The target was a DUF1934 domain-containing protein from the Terrabacteria group, possibly a single domain of it. The binder was a nanobody, numbered sequentially along its chain rather than by an antibody scheme.

Target: MKAKIELRVGEQREKVISDGVGFYSKGRLRYFELDQKTKQEVWFDQDKIEIVRKGEVETRLRFRRFGLSSCEVNSQYGCMQVPVRLLKYEIYPLGIYLSYQMNEEDLYHFYWNIEPLG

Starting nanobody: QVQLQESGGGLVQPGGSLRLSCAASGSIRILNTMGWYRQTPGNQRELVATITSYGITNYADSLKGRFTISRENAENTVYLQMNSLKPEDTAIYYCKYVYFEPFADPTEYWGQGTQVTVSS

Modelled complex:
């Protein structure tokens, strides 16, 4: 079904990645980034979330509350596996919060807001 | 910002060897790929070899076996060992540095190039 899907990143939600009409169903989001060319798909439930970004490179993030998390980057330069660690993962009726650490250094904060259109 | 300093080019006879190096400095990101491209007059830059920060290499098919890319972890420096050089390897060799953020397109930096000339 159609929904307005907003994705913001950063500790203060300062960077907008997506803000427009996409599709949501139980445990799944599909939407474009602001350029209307780069696609993201999200599969999620109470225990895990997987995010795939299809742009100039393909990035696949998999987080599990119980088990290993992973990040795979596929590019014209090759495939890289990047260490990630889930810090916090919260699901709300119309939102998702995700924070994680990449390569034991950088912290990331993701905020999804979902507004059904129908 | 990233700065790239190339070195090791020069004149060599056919069958000889050269080792190129490229040091990256500035705002270095740990998720990156470095590599070498080459260009002859009137042609597009072509891939020679790349190496990721996690050690995964990629070579142009025609150059595999003669050229070896390697990387010094602590100094963000990439090397290209070129053996059994042929006149057709004559080109300007450019260092490239690419880094990635999880949800952004890659950012690329190029060196100024170093000339490799293979002639008798």

The site consisted of strands and adjoining loops. The binder's CDR1 and CDR2 lay near target Met80, Val82 and Pro83, while CDR3 reached from target Tyr77 to Arg53 and a hydrophobic patch around Leu61 and Phe110. Every structure and binding effect described here was computed, not measured. Each mutant was built on the best design so far and compared with it, and only improvements were carried forward.

## Mutant 1: Ser53Lys

Binder Ser53, in CDR2, had no stable contact with the target. The predicted consequence of Ser53Lys was weakened binding. The mutant could not be placed reliably, and the contacts offered no explanation.

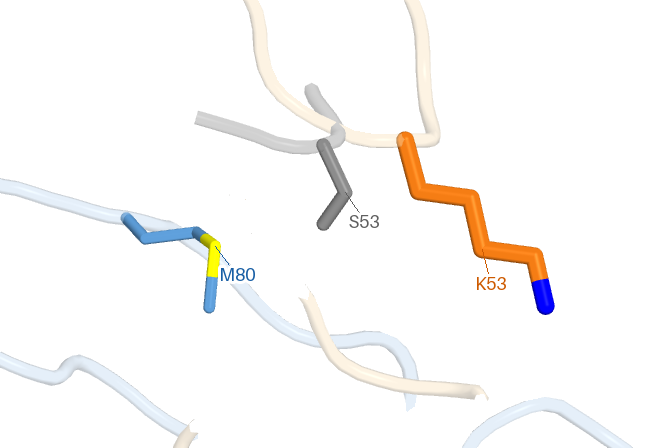
Ser53Lys near target Met80, with the old side chain gray, the new one orange and the target blue. Throughout, dashed lines are the polar contacts of just the one model drawn; a bond that most other predictions lack is treated as absent in the text.

## Mutant 2: Pro102Phe

Binder Pro102, in CDR3, rested against target Met102 and Tyr108. When we introduced Pro102Phe, we saw looser predicted binding. No dependable pose emerged. Proline restricts the backbone, so the substitution may have relaxed the loop while crowding its surroundings.

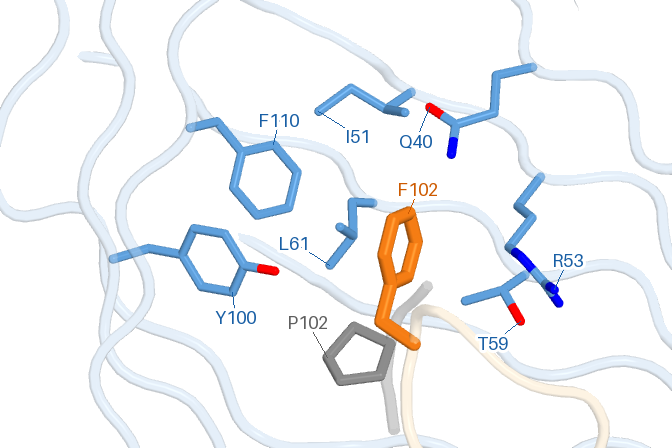
Pro102Phe with target Arg53, Leu61, Tyr100 and Phe110.

## Mutant 3: Tyr54Val, Val98Arg

Binder Tyr54, in CDR2, touched target Pro83, and Val98, in CDR3, touched target Tyr77. The Tyr54Val/Val98Arg variant was dropped, as it was predicted to bind worse. Its placement was uncertain. A long, charged arginine might fit poorly against Tyr77, but the two effects could not be separated.

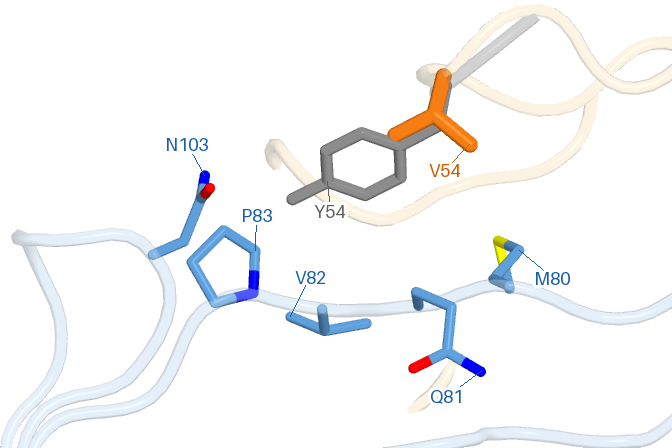
Tyr54Val, overlaid on the earlier design's pose, near target Met80, Val82 and Pro83.

## Mutant 4: Leu31Arg, Lys96Arg

Binder Leu31, in CDR1, lay against target Met80 and Val82, while Lys96, in CDR3, touched and hydrogen-bonded to target Tyr77. Together, Leu31Arg and Lys96Arg weakened predicted binding. The complex had no trustworthy arrangement. Putting a charge on a hydrophobic patch was a plausible cost, although Arg96 could also have contributed.

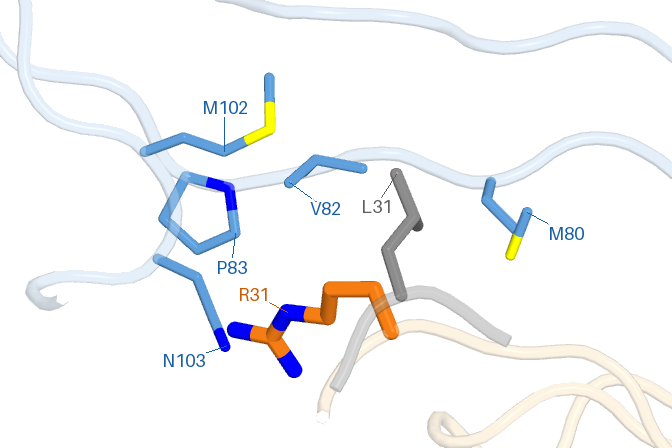
Leu31Arg, overlaid on the earlier design's pose, near target Met80, Val82 and Met102.

## Mutant 5: Tyr54Lys, Asp105His

Binder Tyr54 contacted target Pro83. Asp105, in CDR3, formed a salt bridge with target Arg53 while sitting against the like-charged Glu56. When we introduced Tyr54Lys and Asp105His, modelled binding loosened. No clear pose was found. Histidine could not supply the salt bridge's negative charge, which may have mattered, but Lys54 was equally untested alone.

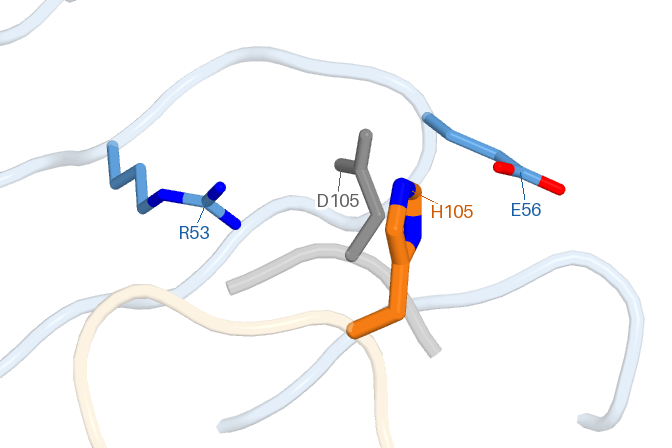
Asp105His beside target Arg53 and Glu56.

## Mutant 6: Phe103Leu

Binder Phe103, in CDR3, nestled among target Gln40, Ile51, Arg53, Leu61 and Phe110. The Phe103Leu variant was discarded for poorer predicted binding. It did not dock convincingly. Leucine is hydrophobic too, so the loss suggested that the ring's size or flatness mattered.

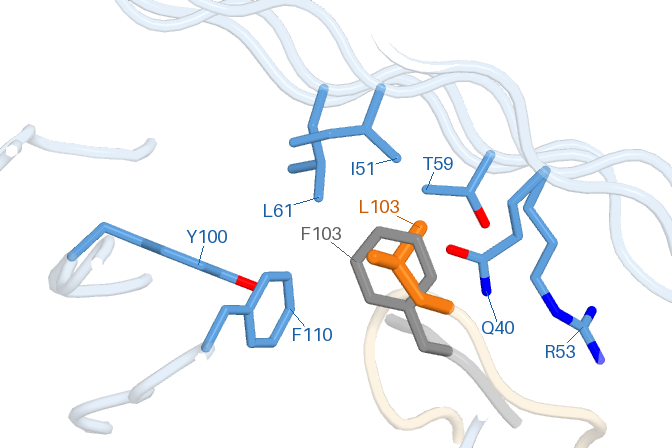
Phe103Leu among target Gln40, Ile51, Arg53, Leu61 and Phe110.

## Mutant 7: Leu31Trp

Binder Leu31 covered target Met80 and Val82. The computed consequence of Leu31Trp was weaker binding. The pose was again unresolved. Tryptophan was probably too bulky or rigid for a spot that accommodated leucine.

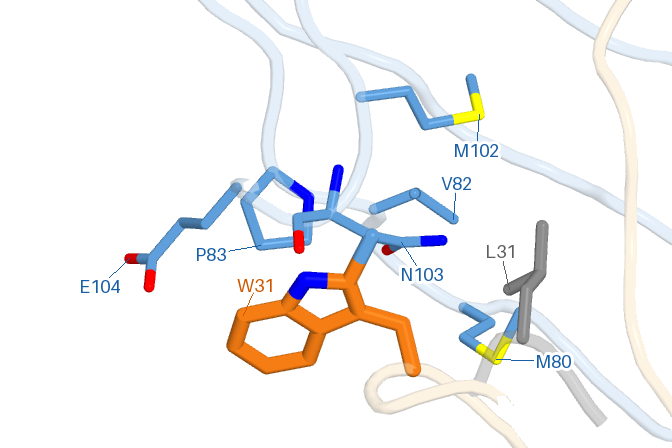
Leu31Trp near target Met80, Val82, Pro83 and Met102.

## Mutant 8: Tyr54Arg, Phe103Leu

Binder Tyr54 leaned on target Pro83, and Phe103 occupied the patch by target Leu61 and Phe110. Introducing Tyr54Arg with Phe103Leu gave looser predicted binding. No reliable complex resulted. Phe103Leu had already been unfavorable alone, so this said little about Arg54.

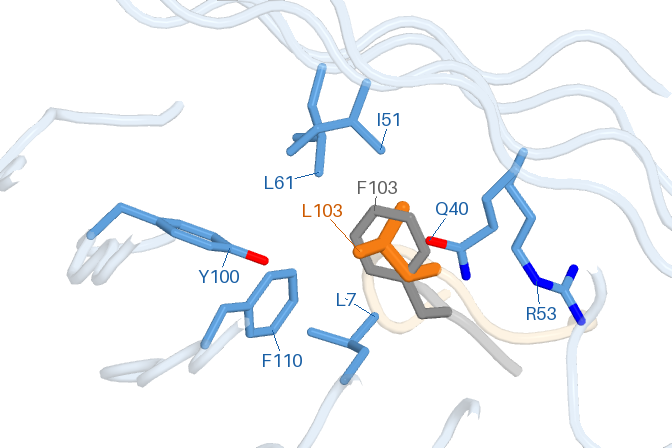
Phe103Leu with target Ile51, Arg53, Leu61 and Phe110.

## Mutant 9: Arg29Ser, Phe103Tyr

Binder Arg29, in CDR1, had no lasting target contact, whereas Phe103 sat between target Ile51, Leu61 and Phe110 and their polar neighbors. The Arg29Ser/Phe103Tyr variant was a keeper, predicted to bind better, and became the best design so far.

Ser29 stayed off the target. Tyr103 kept the contact with Phe110 but otherwise shifted to target Val9, Lys15 and Tyr108, and made a backbone hydrogen bond to Arg53. Binder Ile30 and Leu31 gained target Met102, and Tyr54 moved from Pro83 to Val82. Binder Lys96 lost its hydrogen bond to Tyr77, and Phe100 lost Val57. A ring with a polar tip plausibly suited the mixed surface near Lys15, though neither substitution was isolated.

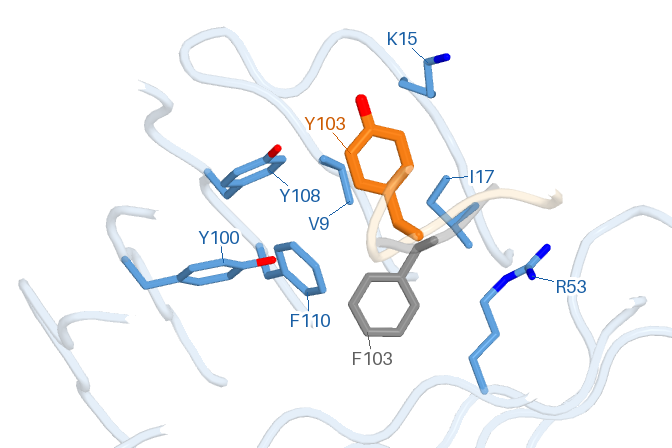
Phe103Tyr with target Val9, Lys15, Arg53, Tyr108 and Phe110.

## Mutant 10: Glu101Arg, Tyr103Leu

Binder Glu101, in CDR3, made no steady contact, while Tyr103 touched target Val9, Lys15, Tyr108 and Phe110. The predicted consequence of Glu101Arg with Tyr103Leu was weakened binding. Arg101 found no partner. Leu103 kept the backbone bond and settled against target Ile51, Arg53, Leu61 and Phe110. Packing around target Tyr77 thinned, although binder Lys96 regained its hydrogen bond there. This fitted a preference for a ring at 103, but the charge reversal could have contributed.

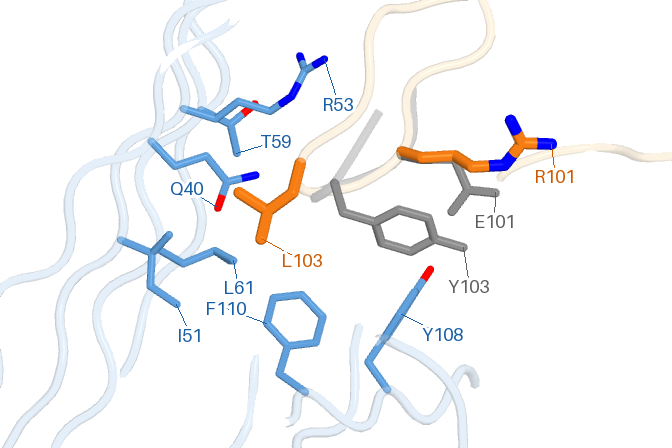
Tyr103Leu and Glu101Arg, with target Ile51, Arg53, Leu61 and Phe110.

## Mutant 11: Asp105Thr

Binder Asp105 paired with target Arg53 and also hydrogen-bonded to the backbone of Glu56. When we introduced Asp105Thr, predicted binding became far looser. The mutant had no credible pose. The salt bridge and backbone bond apparently outweighed any repulsion from Glu56, and neutral, branched threonine was a poor replacement.

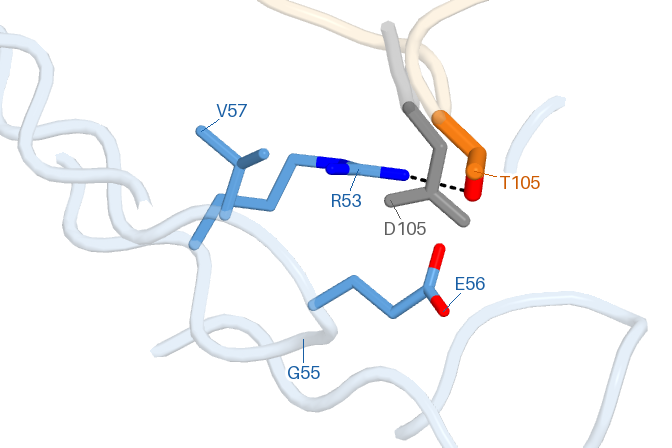
Asp105Thr beside target Arg53, Gly55, Glu56 and Val57.

## Mutant 12: Ile30Thr, Glu108Trp

Binder Ile30, in CDR1, touched target Met102 and Asn103, and Glu108, in CDR3, touched and hydrogen-bonded to target Tyr77. The Ile30Thr/Glu108Trp variant was dropped because its modelled binding was worse. Thr30 only grazed target Glu105 and Asp106, and Trp108 met Tyr77 without the hydrogen bond. Binder Leu31 also lost Met102, and Pro106 lost Tyr77. Reduced hydrophobic cover on Met102 was one likely cost, but either substitution could have been responsible.

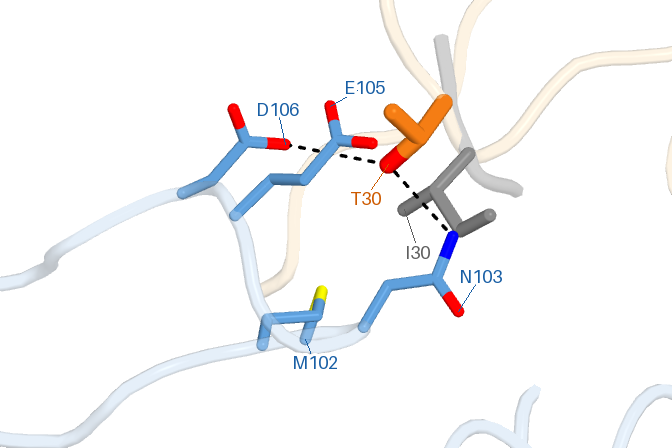
Ile30Thr near target Met102, Asn103, Glu105 and Asp106.

## Mutant 13: Tyr99Lys

Binder Tyr99, in CDR3, had no persistent target contact. The predicted consequence of Tyr99Lys was strengthened binding, and this became the best design so far. Lys99 did not engage the target either. Elsewhere, binder Leu31 gained target Val73 and Phe100 regained Val57, while Lys96 stopped packing against Tyr77. The benefit may have come through loop shape or overall charge, since no direct contact explained it.

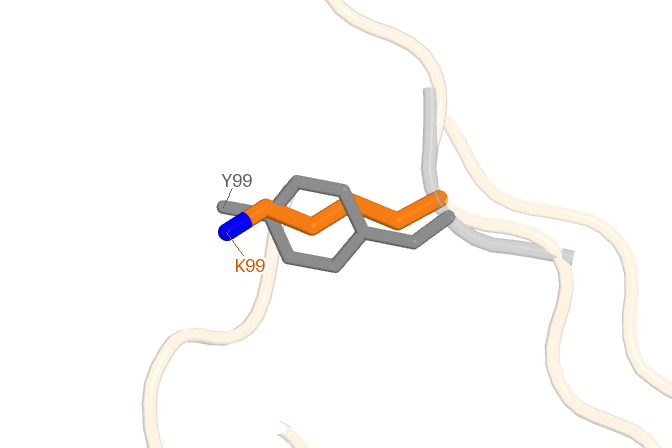
Tyr99Lys, with no target residue near enough to be drawn.

## Mutant 14: Thr52Ser, Ala104Tyr

Binder Thr52, in CDR2, lay against target Gly78 and Met80, and Ala104, in CDR3, made a backbone hydrogen bond to target Arg53. With Thr52Ser and Ala104Tyr introduced, we saw much looser computed binding. No pose could be trusted. Tyrosine may have crowded the loop near Arg53, or the missing threonine methyl may have cost packing.

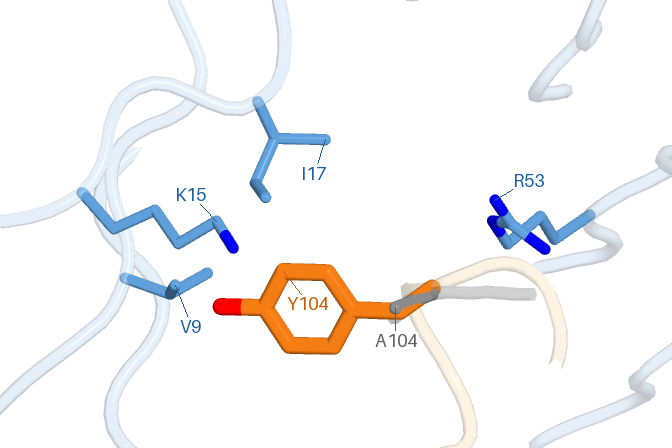
Ala104Tyr near target Val9, Lys15, Ile17 and Arg53.

## Mutant 15: Ser53Asp, Tyr103Gly

Binder Ser53 just brushed target Met80, while Tyr103 spanned target Val9, Lys15, Tyr108 and Phe110. The Ser53Asp/Tyr103Gly variant was predicted to bind far worse and was set aside. Its position on the target was undefined. Glycine removed the ring and added flexibility, a likely penalty, although a charged residue at binder position 53 had also fared poorly before.

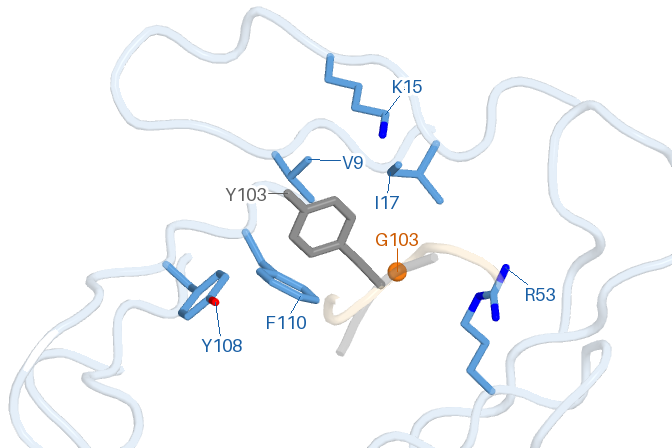
Tyr103Gly with target Val9, Lys15, Tyr108 and Phe110.

## Mutant 16: Leu31Asn

Binder Leu31 now sat among target Val73, Met80, Val82 and Met102. The modelled consequence of Leu31Asn was greatly weakened binding. Asn31 kept Val82 and Met102 and hydrogen-bonded to target Asn103, but lost Val73 and Met80. Binder Tyr54 also bonded to Asn103, while Thr33 lost a hydrogen bond to the backbone of target Tyr77. The new polar bonds apparently could not repay the lost hydrophobic packing. With the arginine and tryptophan mutants, this pointed to a medium-sized nonpolar side chain.

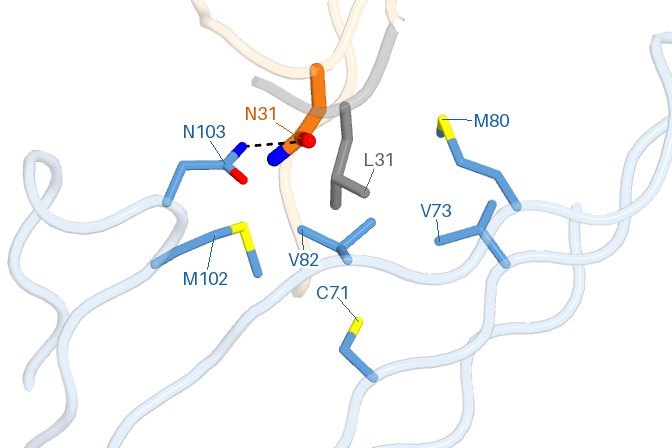
Leu31Asn among target Val73, Met80, Val82, Met102 and Asn103.

## Mutant 17: Tyr54Val

Binder Tyr54 now rested on target Val82. When we introduced Tyr54Val alone, predicted binding became far tighter, making this the best design so far.

Val54 lay against target Met80. Binder Thr50 and Thr52 gained target Tyr77, and Ile56 took over Gly78 from Thr52, while Thr33 and Glu108 lost their hydrogen bonds to Tyr77. The compact, nonpolar valine probably let CDR2 settle against this loop. The result also cast suspicion on Val98Arg in mutant 3, although the background had changed since then.

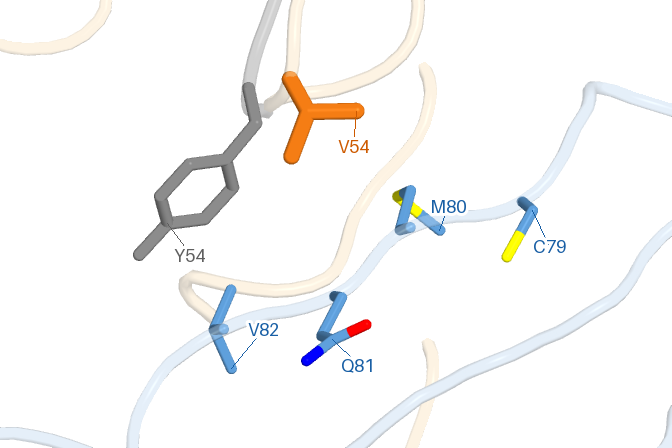
Tyr54Val beside target Cys79, Met80, Gln81 and Val82.

## Mutant 18: Ile30Val, Asp105Asn

Binder Ile30 touched target Val82, Met102 and Asn103, and Asp105 still engaged target Arg53 and Glu56. The Ile30Val/Asp105Asn variant was dropped for weaker predicted binding. Val30 kept the same partners. Asn105 retained the bond to the Glu56 backbone, but an ordinary hydrogen bond to Arg53 replaced the salt bridge. The new CDR2 contacts with Tyr77 and Gly78 disappeared, while binder Thr33 and Glu108 recovered their bonds to Tyr77. Losing the charge was a likely cause, consistent with the other mutants at 105, though Val30 was not cleared.

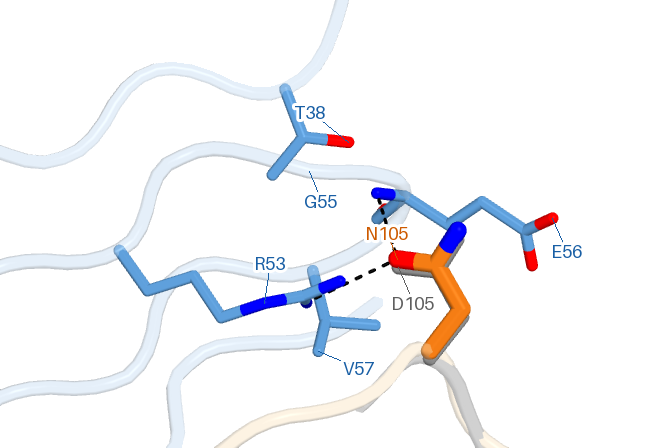
Asp105Asn beside target Arg53, Gly55, Glu56 and Val57.

## The final design

Mutant 17 was the overall best, carrying Arg29Ser, Tyr54Val, Tyr99Lys and Phe103Tyr. It was predicted to bind far better than the starting nanobody, with a confidently modelled interface.

Final nanobody: QVQLQESGGGLVQPGGSLRLSCAASGSISILNTMGWYRQTPGNQRELVATITSVGITNYADSLKGRFTISRENAENTVYLQMNSLKPEDTAIYYCKYVKFEPYADPTEYWGQGTQVTVSS

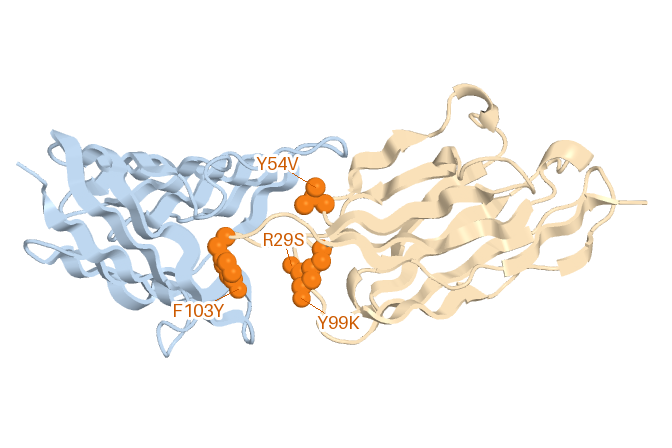
The final complex, with the target pale blue, the binder pale orange and side chains that differ from the start as orange spheres.

## What the target wanted

In CDR3, the predictions favored an aromatic ring at binder position 103, with tyrosine reaching target Val9, Lys15, Tyr108 and Phe110, and an aspartate at 105 to pair with target Arg53. They also favored keeping Pro102 against target Met102 and Tyr108. Lysine at 99 helped, apparently indirectly.

On the hydrophobic surface of target Val73, Met80, Val82 and Met102, they favored modest nonpolar side chains: leucine at binder position 31, valine at 54 and, less certainly, isoleucine at 30. Target Tyr77 was enclosed by binder Thr33, Thr50, Thr52, Val98 and Phe100, with hydrogen bonds from Asn58 and Lys96, though none of these was tested alone.

The predictions argued against bulky or polar residues at binder position 31, charge at 53, phenylalanine at 102, and losing the ring at 103 or the negative charge at 105. Arginine at 98 and tyrosine at 104 were also suspect, but only from paired substitutions.